# Designing a minibinder for YlxQ, substitution by substitution

The target was the putative ribosomal protein YlxQ from Bacillota.

Target sequence: MIGLAIKAGAAATGTAGCITKIKNNRIMLVFMADDCSKNTREKILSAVKNKNIEISEMFSKEQLGSIIGKEEISVIGISDKNFAKGISDKITEEN

Starting binder sequence: QSFSSSASDRLRFLIRFLKAFKKLRKKEKKMSKKKRRLLEKFASLLLRFIAAFLEFDDEDDEHIQRRLEEIQEEIEEVIRELERESD

Backbone model:
């Protein structure tokens, strides 16, 4: 199997890391494992409340782990790289 | 067949595909063997798309962009097949 390179700037992994980026409005999509703990689920749902963030629960911890080269992971947050870069350099967007 | 190179456009496609999967999966009261296989293929392709998406940078990487386009075409074909099975 070919190993996949994961860019740290495009994703946040793990519950705490994702919540930090969700609070900073850096996340557009969250994968939350369908078999994560109730505590993890509650933390993520609370963090995304009243934000324009898509949540997907279609994958298991093992499936999400495979994306980042780990045995398992409960949460992966996906950012728009241009959105994050635009905040640091310039904030004006017409779309 | 120009695939957008914008990371924002690729994320929009990913979200659209995730929503399509959710809708097609929910319509099952009794799932045919063919529909089950197509949904499994759809999920597998989505995993591959997400992995390639996370590897792809804002810098224009032609190899990764072609890979994403190939996976997207496969996903769209599976969606069309699933829609035929739901009718």
């Amino acid at each position: 199997m070919i190993g996949l390179a994961i860019k740290a700037g495009a994703a946040a992994t793990g519950t705490a890391g994702c919540i930090t980026k969700i609070k900073n409005n850096r996340i557009m999509l969250v994968f939350m494992a369908d078999d994560c703990s109730k505590n993890t689920r509650e933390k993520i749902l609370s963090a995304v409340k009243n934000k324009n963030i898509e949540i997907s629960e279609m994958f298991s911890k093992e499936q999400l782990g495979s994306i980042i080269g780990k045995e398992e992971i409960s949460v992966i947050g996906i950012s728009d790289k241009n959105f994050a870069k635009g905040i640091s350099d310039k904030i004006t967007e017409e779309n | 067949q120009s695939f957008s190179s914008s990371a924002s456009d690729r994320l929009r496609f990913l979200i659209r595909f995730l929503k399509a999967f959710k809708k097609l999966r929910k319509k099952e009261k009794k799932m045919s063997k063919k529909k089950r296989r197509l949904l499994e293929k759809f999920a597998s392709l989505l995993l591959r798309f997400i992995a390639a998406f996370l590897e792809f940078d804002d810098e224009d990487d032609e190899h990764i962009q072609r890979r994403l386009e190939e996976i997207q075409e496969e996903i769209e074909e599976v969606i069309r097949e699933l829609e035929r099975e739901s009718d």

All structures and binding effects described here were computed rather than measured.

## Candidate 1: Ala7Leu and Leu18Ser

The binder carrying Ala7Leu and Leu18Ser was classified as neutral for predicted affinity, so the starting design remained the baseline. In the binder's first helix, Leu18 had rested against target Leu29, Phe31 and Ser56. The smaller serine met target Met58 instead, while binder Leu7 found no stable partner. The whole binder shifted, and new contacts elsewhere may have offset those it lost.

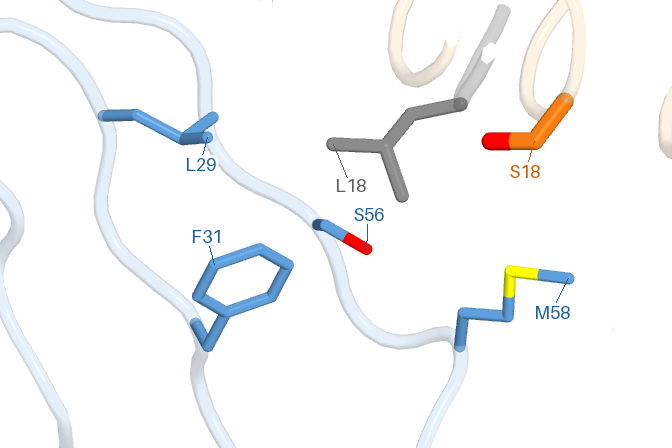
Leu18Ser, with the old side chain in gray, the new one in orange, and target Leu29, Phe31, Ser56 and Met58 in blue. Only one of the repeated predictions is pictured each time, with dashes for its possible hydrogen bonds; some don't hold up in repeat predictions, and the text doesn't count them.

## Candidate 2: Leu18Lys and Asp58Asn

Leu18Lys and Asp58Asn produced far looser predicted binding than the baseline. The lysine formed a salt bridge with target Glu54 but gave up leucine's contact with target Phe31. Binder position 58, in a loop, only grazed the target in either form. The likelier cost was therefore placing a charge beside a largely hydrophobic patch.

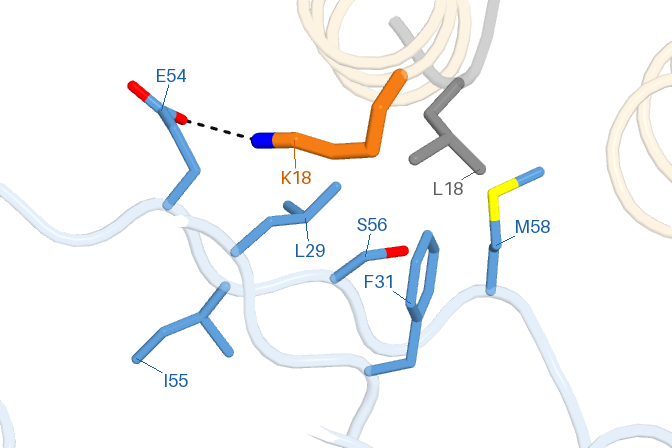
Leu18Lys beside target Leu29, Phe31, Glu54 and Ser56.

## Candidate 3: Lys19Glu and Ile50Glu

Lys19Glu and Ile50Glu, placed in the baseline, seemed strongly unfavorable to predicted binding. The binder could not be positioned reliably, leaving only the old contacts as clues. Its Lys19 had formed a salt bridge with target Glu54, and its Ile50, in the second helix, had nestled among target Phe31, Phe59 and Ile67. Glutamate could have caused repulsion at the first site and buried a charge at the second.

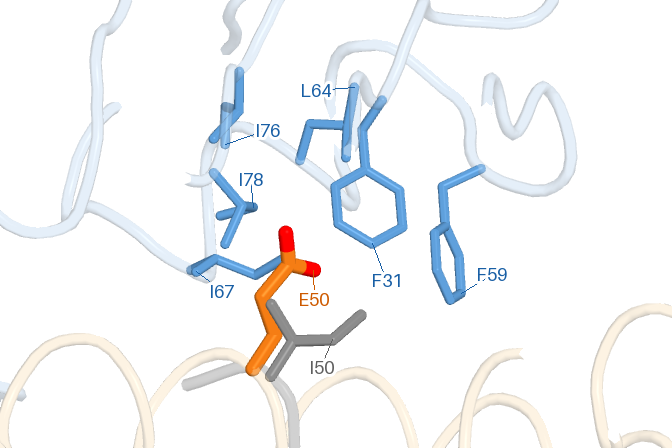
Ile50Glu, overlaid on the baseline pose, among target Phe31, Phe59 and Ile67.

## Candidate 4: Leu47Ala and Leu54Tyr

Next came Leu47Ala and Leu54Tyr, both in the second helix. Modelled binding was greatly diminished. The alanine still reached target Phe59 and Ile67, but no longer Gln63. The tyrosine left target Ile78 for Ala10 and Ala11, hydrogen bonding to the Ala10 backbone. That bond apparently could not repay the hydrophobic packing the leucines had supplied.

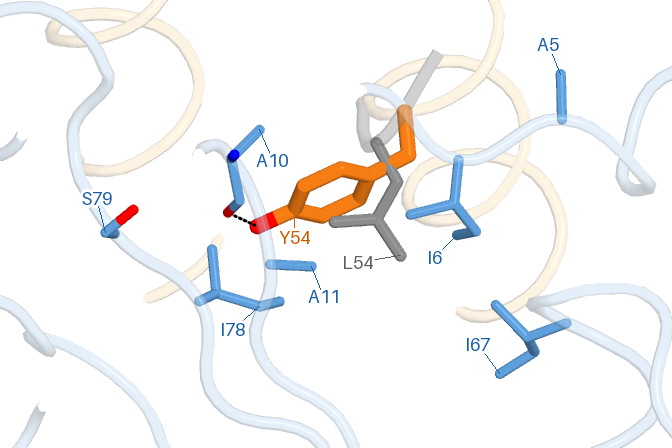
Leu54Tyr near target Ala10, Ala11 and Ile78.

## Candidate 5: Leu18Met and Phe21Met

The Leu18Met and Phe21Met variant was predicted to bind less tightly than the baseline. Both first-helix positions kept their partners, and binder Met18 joined Met21 against target Met58, although binder Ile15 lost touch with target Glu54. These contacts explained little. Flexible methionines may simply have fitted less snugly than a branched leucine and a rigid ring.

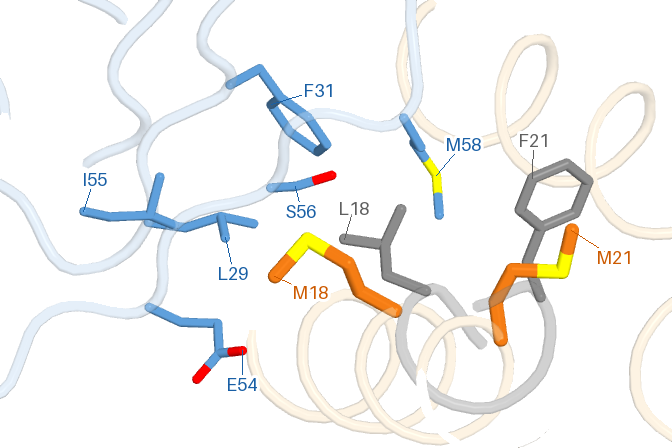
Leu18Met and Phe21Met facing target Leu29, Phe31, Ser56 and Met58.

## Candidate 6: Leu46Lys and Glu55Ala

Calculations indicated that Leu46Lys with Glu55Ala strongly disfavored complex formation, and no dependable bound arrangement emerged. In the baseline's second helix, Leu46 had leaned on target Met58, whereas Glu55 had merely brushed target Leu4 and Lys7. Replacing a hydrophobic contact with a charge was the more plausible culprit, though neither substitution was tested alone.

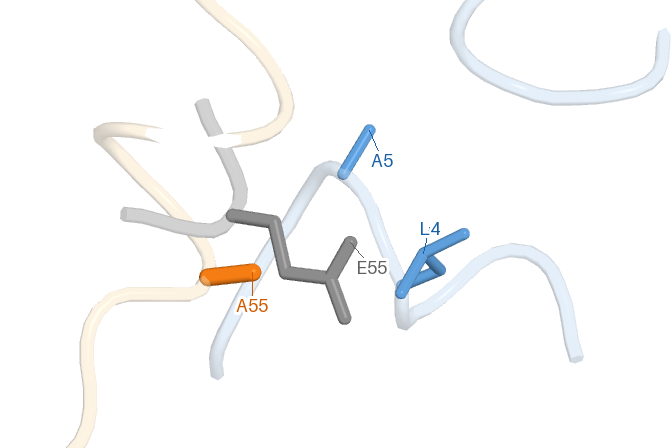
Glu55Ala next to target Leu4 and Ala5.

## Candidate 7: Ala43Lys and Phe53Tyr

The pairing of Ala43Lys and Phe53Tyr was classified as affinity-enhancing in the predictions and became the new baseline. Both sat in the second helix. Where alanine had scarcely reached target Met58 and Phe59, lysine lay against both and hydrogen bonded to the Met58 backbone, a good use of its long hydrocarbon stem and polar tip.

Binder Tyr53 kept the contact with target Ile78 and added packing against target Lys81, plus a hydrogen bond to it from the tyrosine's own backbone. Binder Ser8 and Lys22 also gained hydrogen bonds, to target Asn82 and the Ile55 backbone respectively. Either substitution, or both, could have driven the gain.

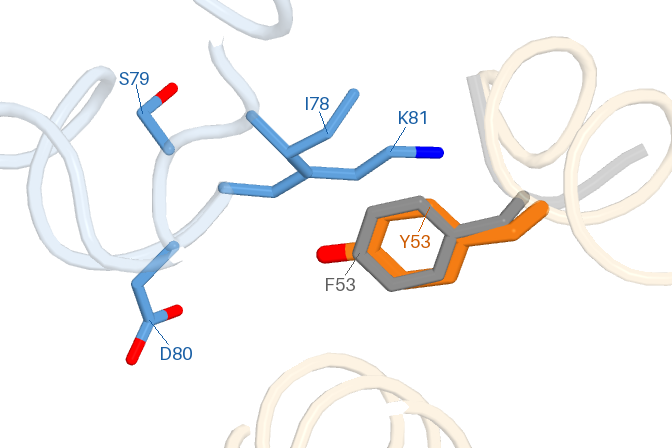
Phe53Tyr alongside target Ile78, Ser79, Asp80 and Lys81.

## Candidate 8: Leu47Met and Ile50Tyr

Compared with the new baseline, Leu47Met and Ile50Tyr produced far looser computed binding. The methionine kept leucine's partners, while the tyrosine lost target Phe59 and reached Ile76 and Ile78. Meanwhile, binder Leu54 came off target Ile78, and binder Tyr53 stopped packing against target Lys81. The large ring may have crowded its neighbors out of position.

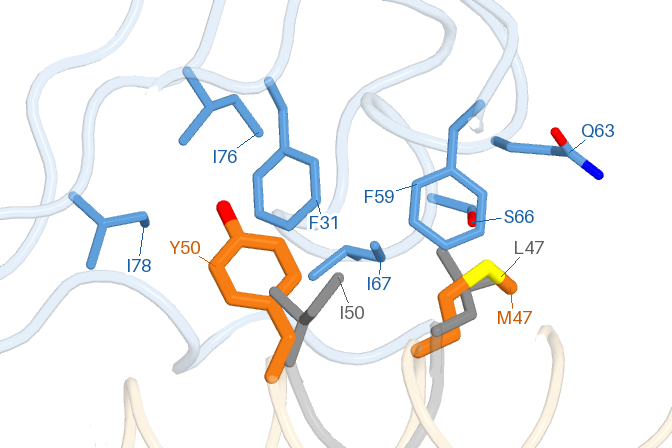
Ile50Tyr and Leu47Met with target Phe31, Phe59, Gln63, Ile67, Ile76 and Ile78.

## Candidate 9: Phe3Leu and Glu55Asn

Phe3Leu and Glu55Asn seemed inconsequential for predicted binding and were not kept. Binder position 3, in the opening loop, made no lasting target contact either way. Binder position 55 traded packing against target Leu4 for a glancing touch on Ala5, suggesting that its glutamate was dispensable.

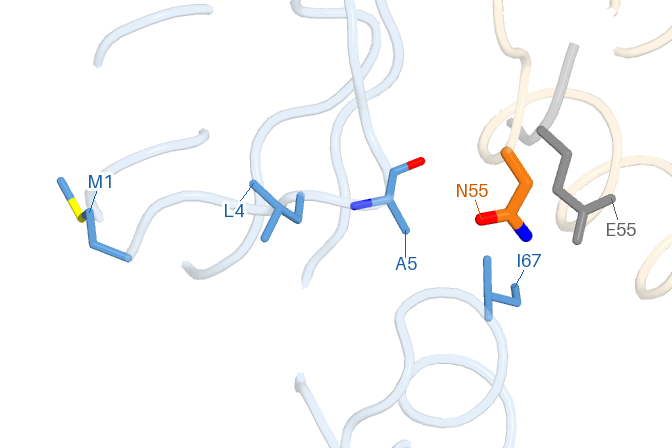
Glu55Asn near target Met1, Leu4, Ala5 and Ile67.

## Candidate 10: Ser4Gly and Ser8His

Here Ser4Gly and Ser8His were examined. Modelled binding was essentially unaffected, and the baseline stood. Binder Ser8, in the first helix, had hydrogen bonded to target Asp80 and Asn82. Histidine kept the Asp80 bond and added packing there but lost Asn82, perhaps an even trade. The loop glycine only skimmed the target.

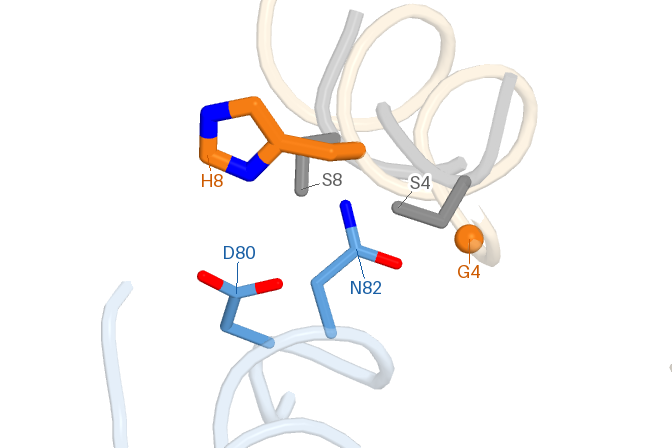
Ser8His and Ser4Gly beside target Asp80 and Asn82.

## Candidate 11: Ile50Thr and Phe56Met

The Ile50Thr and Phe56Met variant was predicted to bind more tightly than the baseline, and replaced it. Threonine, branched like isoleucine but smaller, held on to target Phe31 and Ile67 while releasing Phe59. In the loop after the second helix, binder Met56 retained its backbone hydrogen bond to target Lys81 and now packed against that residue too.

Binder Tyr53 exchanged the bond from its own backbone for hydrogen bonds to the backbones of target Ser79 and Lys81, and binder Glu59 gained one to target Asn82. The two substitutions may together have let this region settle more closely.

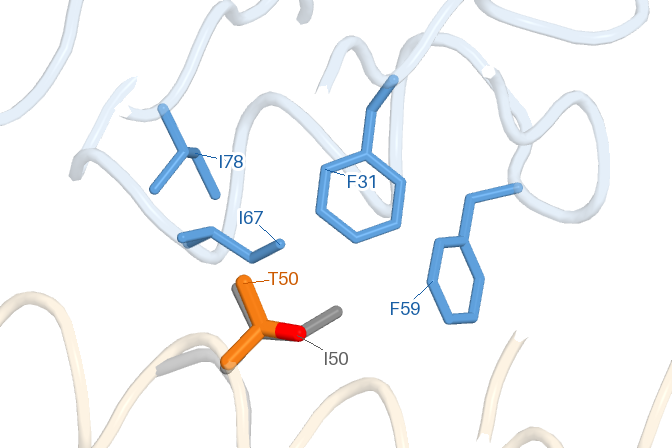
Ile50Thr among target Phe31, Phe59, Ile67 and Ile78.

## Candidate 12: Ser8Ala and Glu55Pro

According to the calculations, Ser8Ala with Glu55Pro disfavored complex formation. Alanine lacked the hydroxyl to maintain serine's hydrogen bond with target Asp80. Proline made contact with target Leu4, but nearby binder Tyr53 lost its packing against target Ile78 and its bond to Ser79. Because proline cannot donate a backbone hydrogen bond, it may have distorted the end of the second helix.

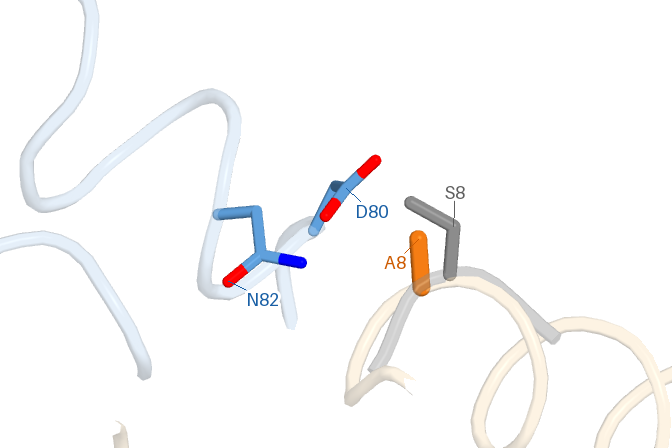
Ser8Ala opposite target Asp80 and Asn82.

## Candidate 13: Ser8Ala and Asp57Glu

Ser8Ala combined with Asp57Glu was classified as neutral for predicted affinity, leaving the baseline unchanged. The longer loop side chain reached target Leu4, where aspartate had only grazed target Lys85. The bond to target Asp80 vanished again, as did binder Tyr53's bonds to the target backbone, so the contacts did not readily explain the tie. It did point toward proline as the previous candidate's problem, unless glutamate was compensating here.

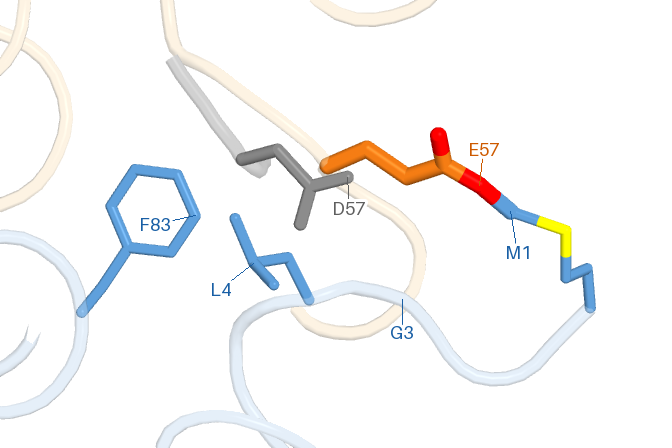
Asp57Glu near target Met1, Gly3, Leu4 and Phe83.

## Candidate 14: Leu46Val and His63Glu

Leu46Val and His63Glu produced computed binding roughly equivalent to the baseline's and were not adopted. Valine contacted target Phe31 and Phe59 instead of Met58, which binder Phe42 picked up, so the hydrophobic patch apparently stayed covered. Binder position 63, in the third helix, had no consistent target partner before or after.

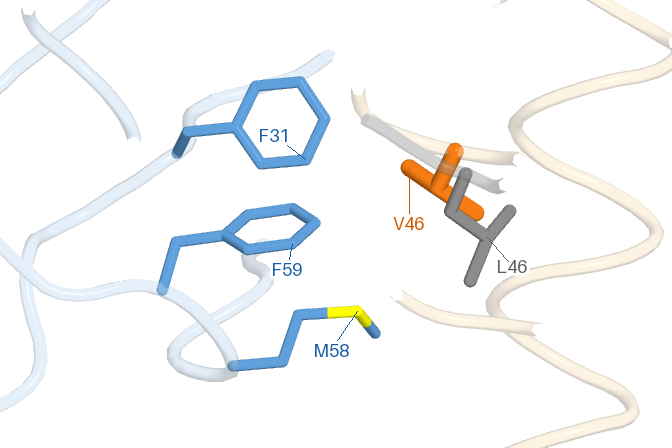
Leu46Val facing target Phe31, Met58 and Phe59.

## Candidate 15: Arg12Val and Lys26Arg

Placed in the baseline, Arg12Val and Lys26Arg appeared to make little difference to predicted binding and were set aside. Neither first-helix position engaged the target steadily in either form, which probably explained why even removing a charge mattered so little.

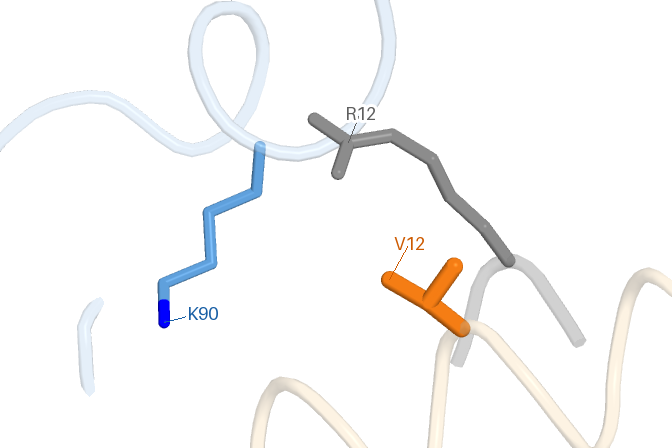
Arg12Val shown with target Lys90.

## Candidate 16: Ile15Val and Glu55Pro

When Ile15Val and Glu55Pro were examined, modelled binding was diminished. In the first helix, the shorter valine kept target Leu29 and Glu54 but lost Met28. Proline hardly met the target, while binder Tyr53 lost its bonds to the target backbone and binder Met56 its packing against target Lys81. A second setback involving proline strengthened the suspicion against it, though valine may have contributed.

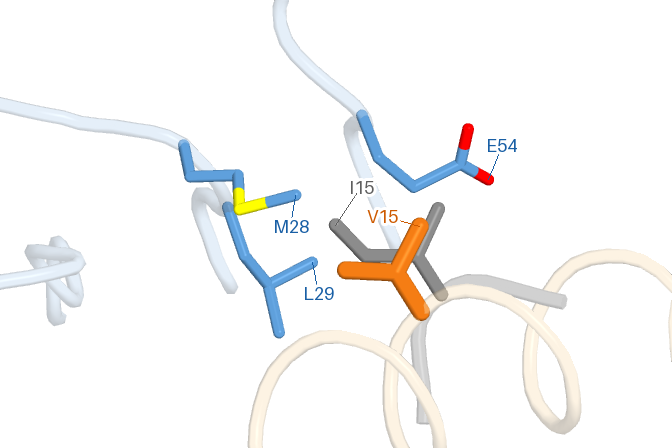
Ile15Val beside target Met28, Leu29 and Glu54.

## The final design and what YlxQ wants

Candidate 11 was the best design overall, carrying Ala43Lys, Ile50Thr, Phe53Tyr and Phe56Met. Its predicted binding was far better than the starting design's, and its interface was modelled with confidence.

Final binder sequence: QSFSSSASDRLRFLIRFLKAFKKLRKKEKKMSKKKRRLLEKFKSLLLRFTAAYLEMDDEDDEHIQRRLEEIQEEIEEVIRELERESD

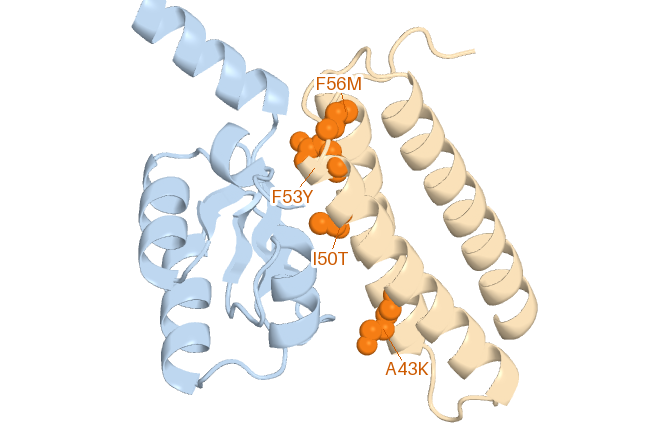
The final complex, with the target in pale blue, the binder in pale orange, and side chains that differ from the start as orange spheres.

The predictions favored a hydrophobic face built from two helices. In the first, binder Leu11, Leu14, Ile15, Leu18 and Phe21 covered target Met28, Leu29, Phe31 and Met58. In the second, binder Leu46, Leu47 and Leu54 extended that cover to target Phe59, Ile67 and Ile78. Valine was tolerated at binder position 46, and position 50 did best with a compact, uncharged, branched side chain such as threonine.

Around this core, the predictions favored residues that combined packing with hydrogen bonding: binder Lys43 at target Met58, and binder Tyr53 and Met56 along target Ile78 to Lys81. Binder Lys22 supplied a positive charge opposite target Glu54.

Because substitutions came in pairs, individual blame remained an inference. Still, the predictions argued against charges at binder positions 18, 46 and 50, a bulky ring at 50, and proline at 55. They also disfavored methionines at both 18 and 21, and shrinking binder Leu47 while enlarging Leu54.